# Mutations in a minibinder against an anti-sigma factor antagonist

The target is an anti-sigma factor antagonist from Phycisphaerae.

Target sequence: MNDRTPLKVTTSDHDGARVLHPQGEIGYQEAPEFRTFVRAAFDAKPRAVVVDLGGVAYMGTPGVATLVEGLQISKRVGIPLVVAAMNDRVRAIFEIARLHTVFKIAASVDEAVKP

Starting binder sequence: SEEKEKALEEFIRELQKAKSKREFIATIIQYFAELSPEDAYEYLKKNAHKLPPKFRRLFEKIKKEMDKAFEEGNLAKVFEILLDRP

Folding the sequences together gives this model.
């Protein structure tokens, strides 16, 4: 029996912004499901897509790659993507890869959902 | 366009300035994420001969996987390949 926290994704809407709330870990096993939620969020054509990483203790390479794929969708369809509430471990991965210069990053979901 | 061409030229110049394998890979990730990944990759392939030898060898090690990922349209895999490098 594996001790990993299974991924659970909930959604909420805030003033036209669609917020994704993944909880758990996002590694190789979880990335395909995470990807489907990211794509569905853009398909709803919200004012913005926000990914709340406050419940994500660990994000592996497949999870980060999924967010970068989301950024490409964001540019193609013209809907902003904001990543919010990263812990220090996840933020360090973004900074090492220089992704902090290309993503919109917010300290909190409340800040991310502002127009 | 002229702005895209200038950005691609800058990409190669920044790769030439990289001080480590980590910085080299991070620069690729940055420019792929900010520009068209396909256009940046094609430009990198055409200009790989301009890179310092250790970076050319690093690029050659990942090129086959990168080619396959782009052929399949699997952009997530492109970034996985790059992010898995130390």
């Amino acid at each position: 029996m594996n001790d990993r926290t299974p991924l659970k994704v909930t959604t909420s809407d805030h003033d036209g912004a669609r917020v994704l709330h993944p909880q758990g870990e996002i590694g190789y096993q979880e990335a395909p499901e995470f990807r489907t939620f990211v794509r569905a969020a853009f398909d709803a054509k919200p004012r913005a897509v926000v990914v709340d990483l406050g419940g994500v203790a660990y994000m592996g390479t497949p999870g980060v790659a999924t967010l970068v794929e989301g950024l490409q969708i964001s540019k193609r369809v013209g809907i902003p993507l904001v990543v919010a509430a990263m812990n220090d471990r996840v933020r360090a991965i973004f900074e090492i890869a220089r992704l902090h210069t290309v993503f919109k990053i917010a300290a909190s979901v409340d800040e991310a959902v502002k127009p | 366009s002229e702005e895209k061409e200038k950005a691609l030229e800058e990409f190669i110049r920044e790769l030439q300035k990289a001080k480590s394998k980590r910085e080299f890979i991070a620069t690729i990730i940055q420019y792929f994420a900010e520009l068209s990944p396909e256009d940046a990759y094609e430009y990198l392939k055409k200009n790989a001969h301009k890179l310092p030898p250790k970076f050319r060898r690093l690029f050659e090690k990942i090129k086959k996987e990168m080619d396959k990922a782009f052929e399949e349209g699997n952009l997530a895999k492109v970034f996985e390949i790059l992010l898995d490098r130390p």

All structures and binding outcomes described here are computed predictions, and none has been measured.

## 1. A33D

The A33D candidate is expected to be a weaker binder than the starting design. Ala33, in binder helix 2, makes backbone hydrogen bonds to target Gln72 and Lys75. With aspartate there, the binder cannot be placed reliably on the target, so no new contacts can be described. One inference is that the helix lies too close to the target here to accept a larger, charged side chain. The starting design remains the current lead.

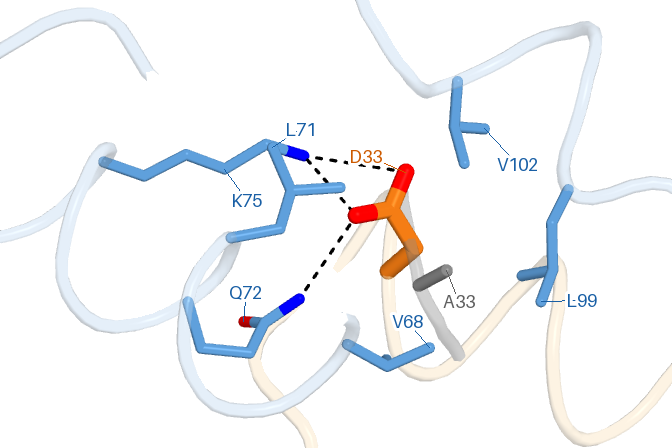
A33D, with the old side chain in gray, the new one in orange, and target residues including Leu71, Gln72, Lys75 and Val102 in blue. Throughout, dashed lines are the polar contacts of just the one model drawn; some don't hold up in repeat predictions, and the text doesn't count them.

## 2. E23W

With E23W, predicted binding is essentially unchanged. Glu23, in binder helix 2, rests against target Arg98 and forms a salt bridge with it, whereas tryptophan only grazes the arginine. The salt bridge therefore seems dispensable, and the large ring finds little surface to cover. The mutation is not kept.

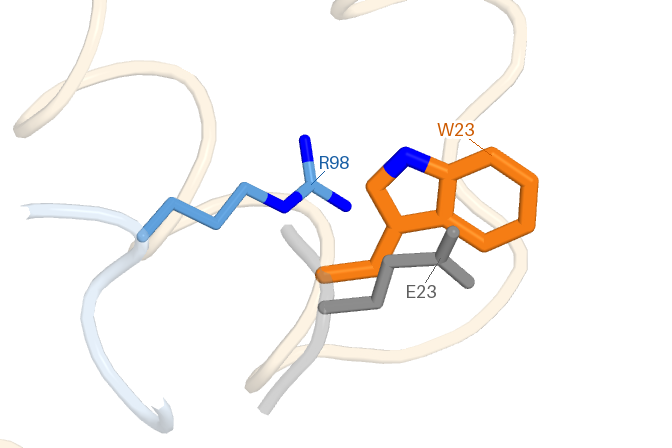
E23W on the binder, shown with target Arg98.

## 3. E80Y

E80Y performs on a par with the current lead in silico. Glu80, in binder helix 5, touches target Pro62, and tyrosine extends this contact to Thr61. Elsewhere, binder Leu75 settles against target Glu69 and Gln72, while binder Asp84 loses its hydrogen bond and packing with target Thr61. These gains and losses may cancel, and Glu80 stays.

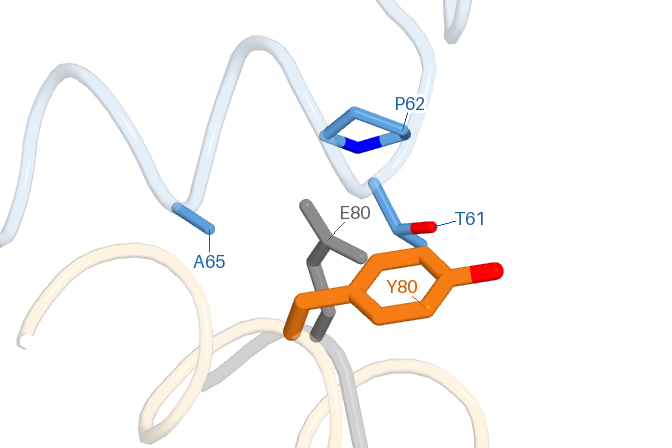
E80Y alongside target Thr61, Pro62 and Ala65.

## 4. L75I

The L75I candidate outperforms the current lead in silico. Leu75, in binder helix 5, has no persistent contact with the target, and isoleucine only brushes target Glu69 and Gln72. Binder Asp84 also stops packing against target Thr61. The contacts do not explain the gain, although a side chain that branches nearer the backbone could alter how the helix sits. This candidate becomes the current lead.

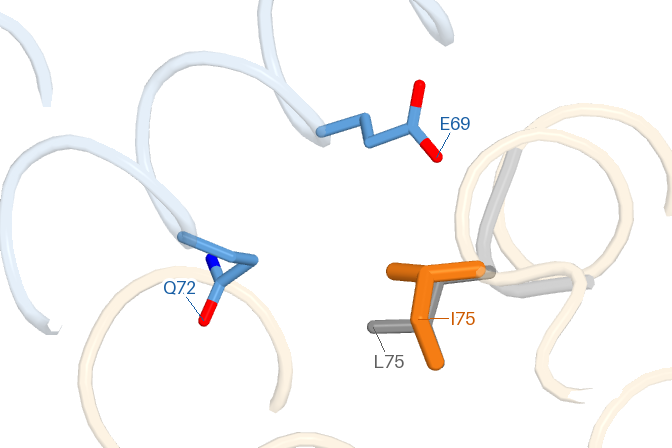
L75I with target Glu69 and Gln72.

## 5. E34K

Predicted binding is stronger with E34K. In the current lead, Glu34 of binder helix 2 makes only a backbone hydrogen bond to target Lys75. Lysine keeps that bond and also lies against target Val102. Other binder residues join in: Gln30 hydrogen-bonds to target Thr101, Leu35 makes a backbone hydrogen bond to target Lys75, and Glu80 meets target Thr61.

Charge pairing with target Lys75 cannot be the reason, since both lysines are positive. More plausibly, the long hydrocarbon stem of lysine suits the valine and helps seat this end of the helix. E34K is carried forward, making the current lead L75I+E34K.

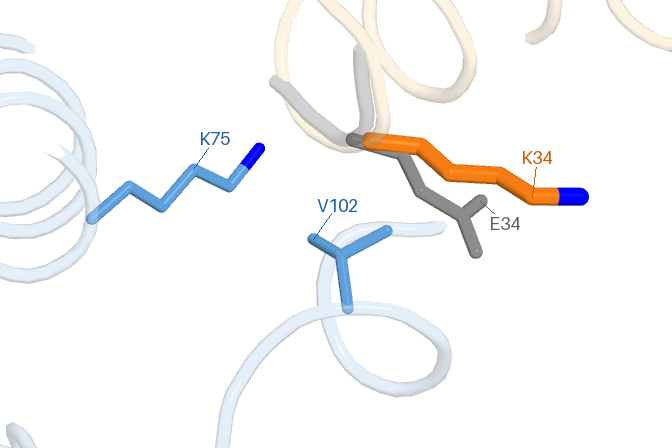
E34K with target Lys75 and Val102.

## 6. D84E

D84E leaves predicted binding about where it was. Asp84, in binder helix 5, both touches and hydrogen-bonds to target Thr61 in the current lead. Glutamate, longer by one methylene group, retains the packing but loses the bond. This suggests that the bond contributes little, as is common when water can serve as an alternative partner. Asp84 is retained.

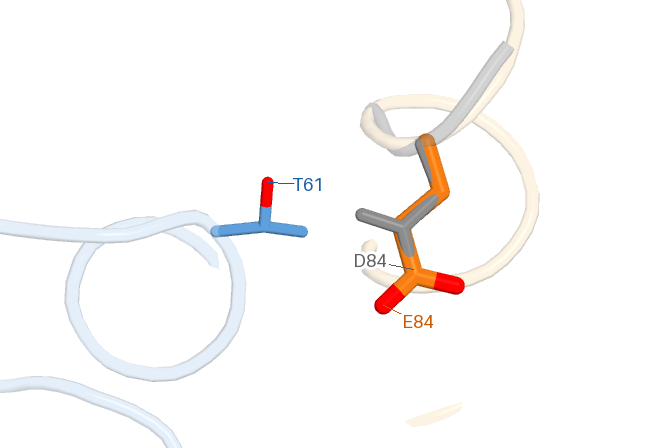
D84E shown with target Thr61.

## 7. E23D

The E23D candidate is expected to bind about as well as the current lead. The shorter aspartate preserves the salt bridge from binder position 23 to target Arg98 but no longer lies along the arginine. Together with E23W, this implies that close packing at this position matters little. The mutation is set aside.

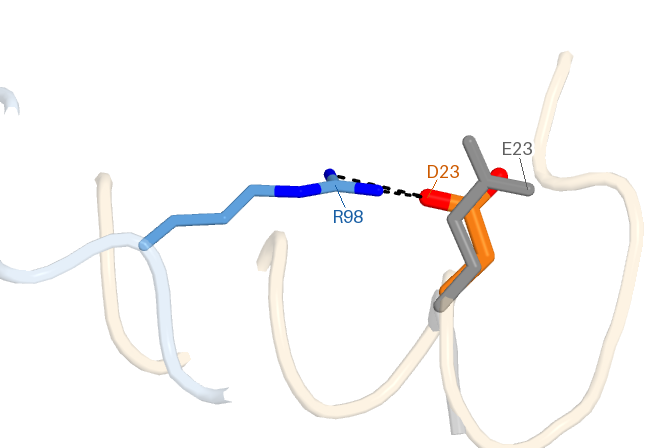
E23D shown with target Arg98.

## 8. Q30N

Q30N underperforms in silico. Gln30, in binder helix 2, sits against target Arg98 and hydrogen-bonds to target Thr101. Asparagine keeps both interactions and adds a hydrogen bond to the Arg98 backbone. However, packing is lost along the helix, between binder Glu23, Ala26 and Ala33 and target Arg98, Ala97 and Val102, respectively.

The shorter amide may reach its partners only by shifting the helix, so that an extra hydrogen bond comes at the expense of the surrounding fit. The current lead keeps Gln30.

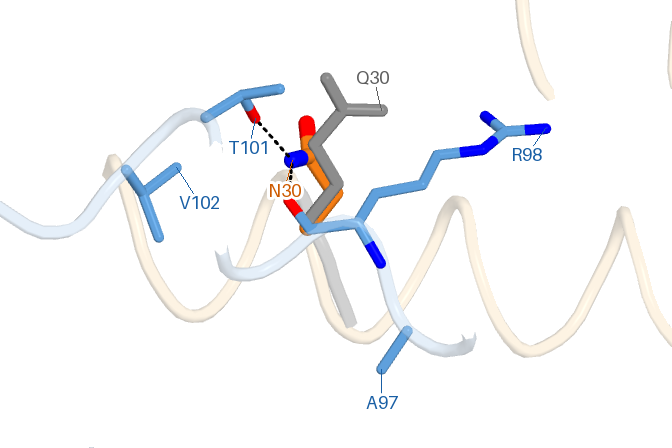
Q30N with target Ala97, Arg98, Thr101 and Val102.

## 9. Q30K

With Q30K, predicted binding is much weaker. Lysine gives up the glutamine's packing against target Arg98 and its hydrogen bond to target Thr101, and it brings a positive charge close to the arginine. Binder Leu35 also loses its backbone bond to target Lys75, and binder Glu80 parts from target Thr61 and Pro62. Repulsion combined with the missing hydrogen bond probably disturbs both helix 2 and helix 5. The mutation is dropped.

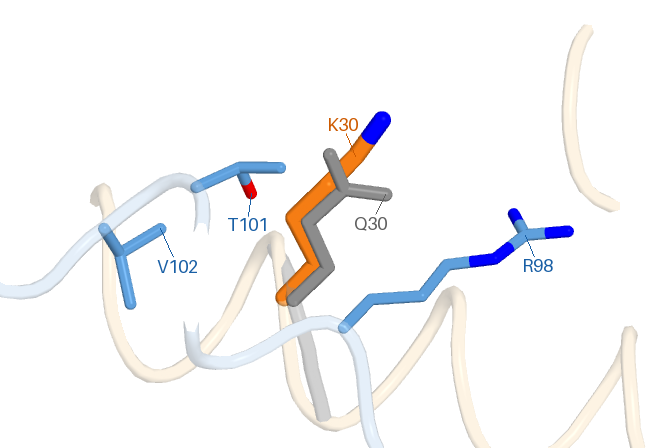
Q30K with target Arg98, Thr101 and Val102.

## 10. A26E

The A26E candidate is expected to be a far weaker binder than the current lead. Ala26, in binder helix 2, fits against target Ala97 and Arg98, whereas glutamate makes only glancing contact with target Ile96 and Arg98. Binder Glu23 loses its salt bridge and packing with Arg98, and binder Ala33 separates from target Val102.

An acid near an arginine might look attractive, but no new salt bridge forms. The likely explanation is that the space suits a methyl group, and a longer, charged chain pushes the helix away. Ala26 stays.

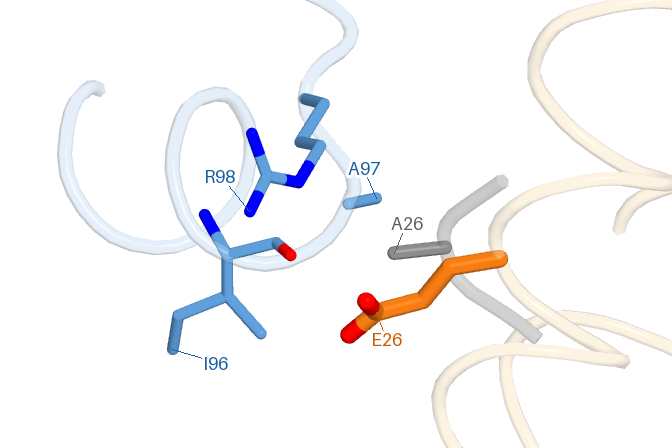
A26E alongside target Ile96, Ala97 and Arg98.

## 11. L83M

L83M weakens predicted binding. Leu83, in binder helix 5, nestles among target Thr61, Val64 and Ala65. Methionine reaches Thr61 and Val64 but misses Ala65, and binder Glu23 no longer packs against target Arg98. Both side chains are hydrophobic, so the difference is probably one of shape, with branched leucine filling this patch better than a flexible, linear chain. The current lead is unchanged.

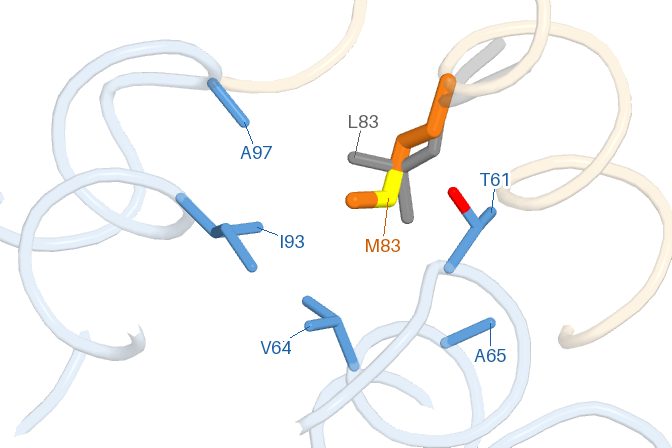
L83M with target residues including Thr61, Val64 and Ala65.

## 12. K34H

The K34H candidate underperforms the current lead in silico. Histidine maintains the backbone hydrogen bond from binder position 34 to target Lys75 but lacks lysine's contact with target Val102. The backbone bond from binder Leu35 to target Lys75 also disappears. Both lost interactions came with E34K, which supports the idea that lysine's reach helps position the end of helix 2 in a way that a compact ring cannot. Lys34 is kept.

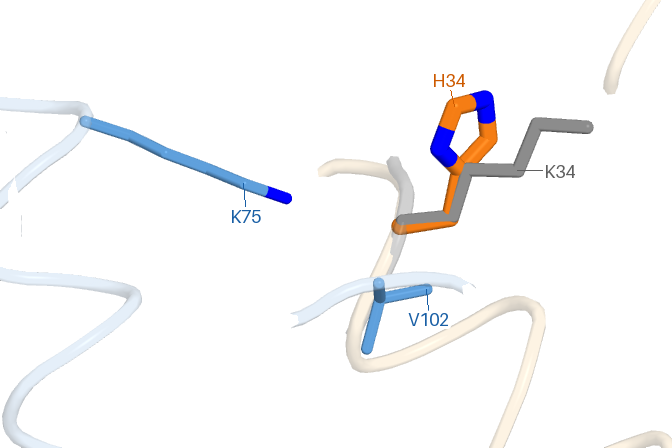
K34H with target Lys75 and Val102.

## 13. P86L

With P86L, the design is expected to be a much stronger binder. Pro86, the last residue of the binder's terminal loop, makes no lasting contact with the target. Leucine lies against target Ile96 and Ala97, next to the surface already engaged by binder helix 2.

Some packing is lost, from binder Glu23 to target Arg98 and from binder Glu80 and Asp84 to target Thr61. Covering the nonpolar patch appears to outweigh this, and removing the proline ring may also free the tail to reach it. The current lead becomes L75I+E34K+P86L.

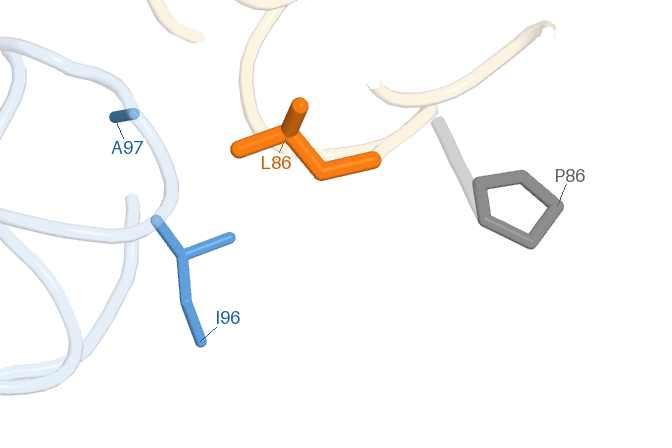
P86L with target Ile96 and Ala97.

## 14. E23D

E23D, now made in the presence of Leu86, produces no appreciable change in predicted binding. Either acid at binder position 23 forms the salt bridge to target Arg98. Binder Ala26 loses its contact with target Ala97, at no evident cost. Side-chain length again seems unimportant at position 23, and Glu23 remains.

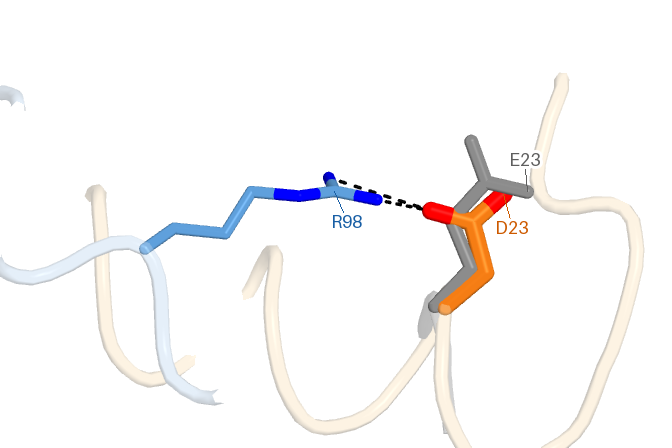
E23D on the binder, drawn with target Arg98.

## 15. E80V

The E80V candidate roughly matches the current lead in silico. Binder Glu80 rests on target Pro62, while valine only skims target Thr61, Pro62 and Ala65. Since neither an aromatic ring nor a small branched side chain shifts the outcome, this position probably contributes little to the interface. The mutation is not adopted.

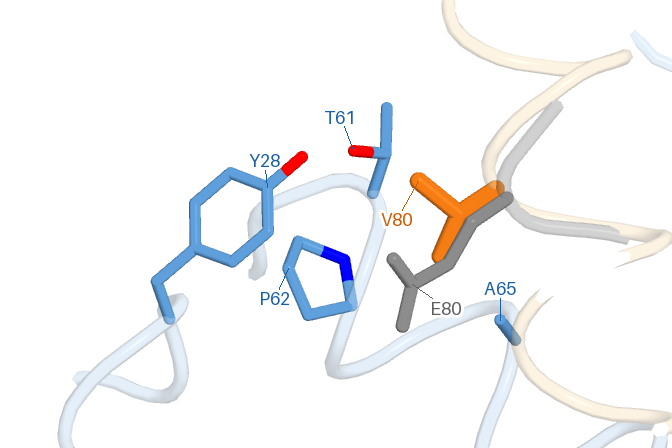
E80V with target Tyr28, Thr61, Pro62 and Ala65.

## 16. P37Q

Predicted binding is weaker with P37Q. Pro37, in binder helix 3, packs against target Gln72, which the new glutamine hardly reaches. Binder Ile75 gains contact with target Glu69, but binder Leu35 loses its backbone hydrogen bond to target Lys75. The rigid proline may both supply a compact contact surface and hold the junction of helices 2 and 3 in shape. Pro37 is retained.

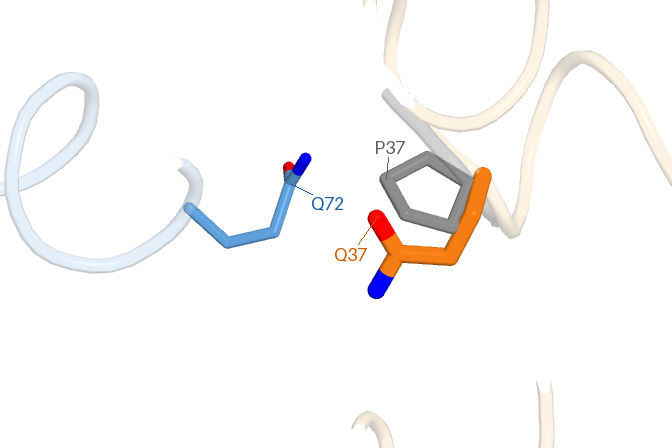
P37Q shown with target Gln72.

## Final design and target preferences

The best design overall is L75I+E34K+P86L. It is expected to be a much stronger binder than the starting design, and its interface is predicted with confidence.

Final binder sequence: SEEKEKALEEFIRELQKAKSKREFIATIIQYFAKLSPEDAYEYLKKNAHKLPPKFRRLFEKIKKEMDKAFEEGNIAKVFEILLDRL

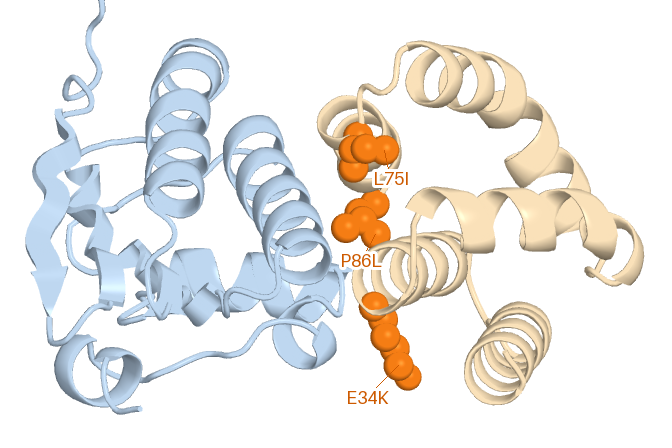
The whole final complex, with the target in pale blue, the binder in pale orange, and the side chains of L75I+E34K+P86L as orange spheres.

The predictions favor a binder that covers the target's nonpolar patches with well-fitted hydrophobic side chains. Leucine at binder position 86, against target Ile96 and Ala97, gives the largest predicted gain. At binder position 83, leucine is preferred to methionine for covering target Thr61, Val64 and Ala65. Binder Ile29 contacts target Ala97 and Leu99, and binder Phe79 contacts target Ala65 and Val68, although neither is tested by mutation. Isoleucine is favored over leucine at binder position 75, for reasons the contacts leave open.

Along binder helix 2, the predictions favor small alanines at positions 26 and 33, and a glutamine at position 30 to span target Arg98 and Thr101. Binder residues 33 to 35 make backbone hydrogen bonds to target Lys75, an arrangement best preserved with Lys34 and Pro37. Binder positions 23, 80 and 84 tolerate the replacements tried but gain nothing from them.

The changes to avoid, according to the predictions, are above all glutamate at binder position 26 and a positive charge at position 30, both beside target Arg98. Also disfavored on the binder are aspartate at 33, a shorter amide at 30, histidine at 34 and glutamine in place of Pro37.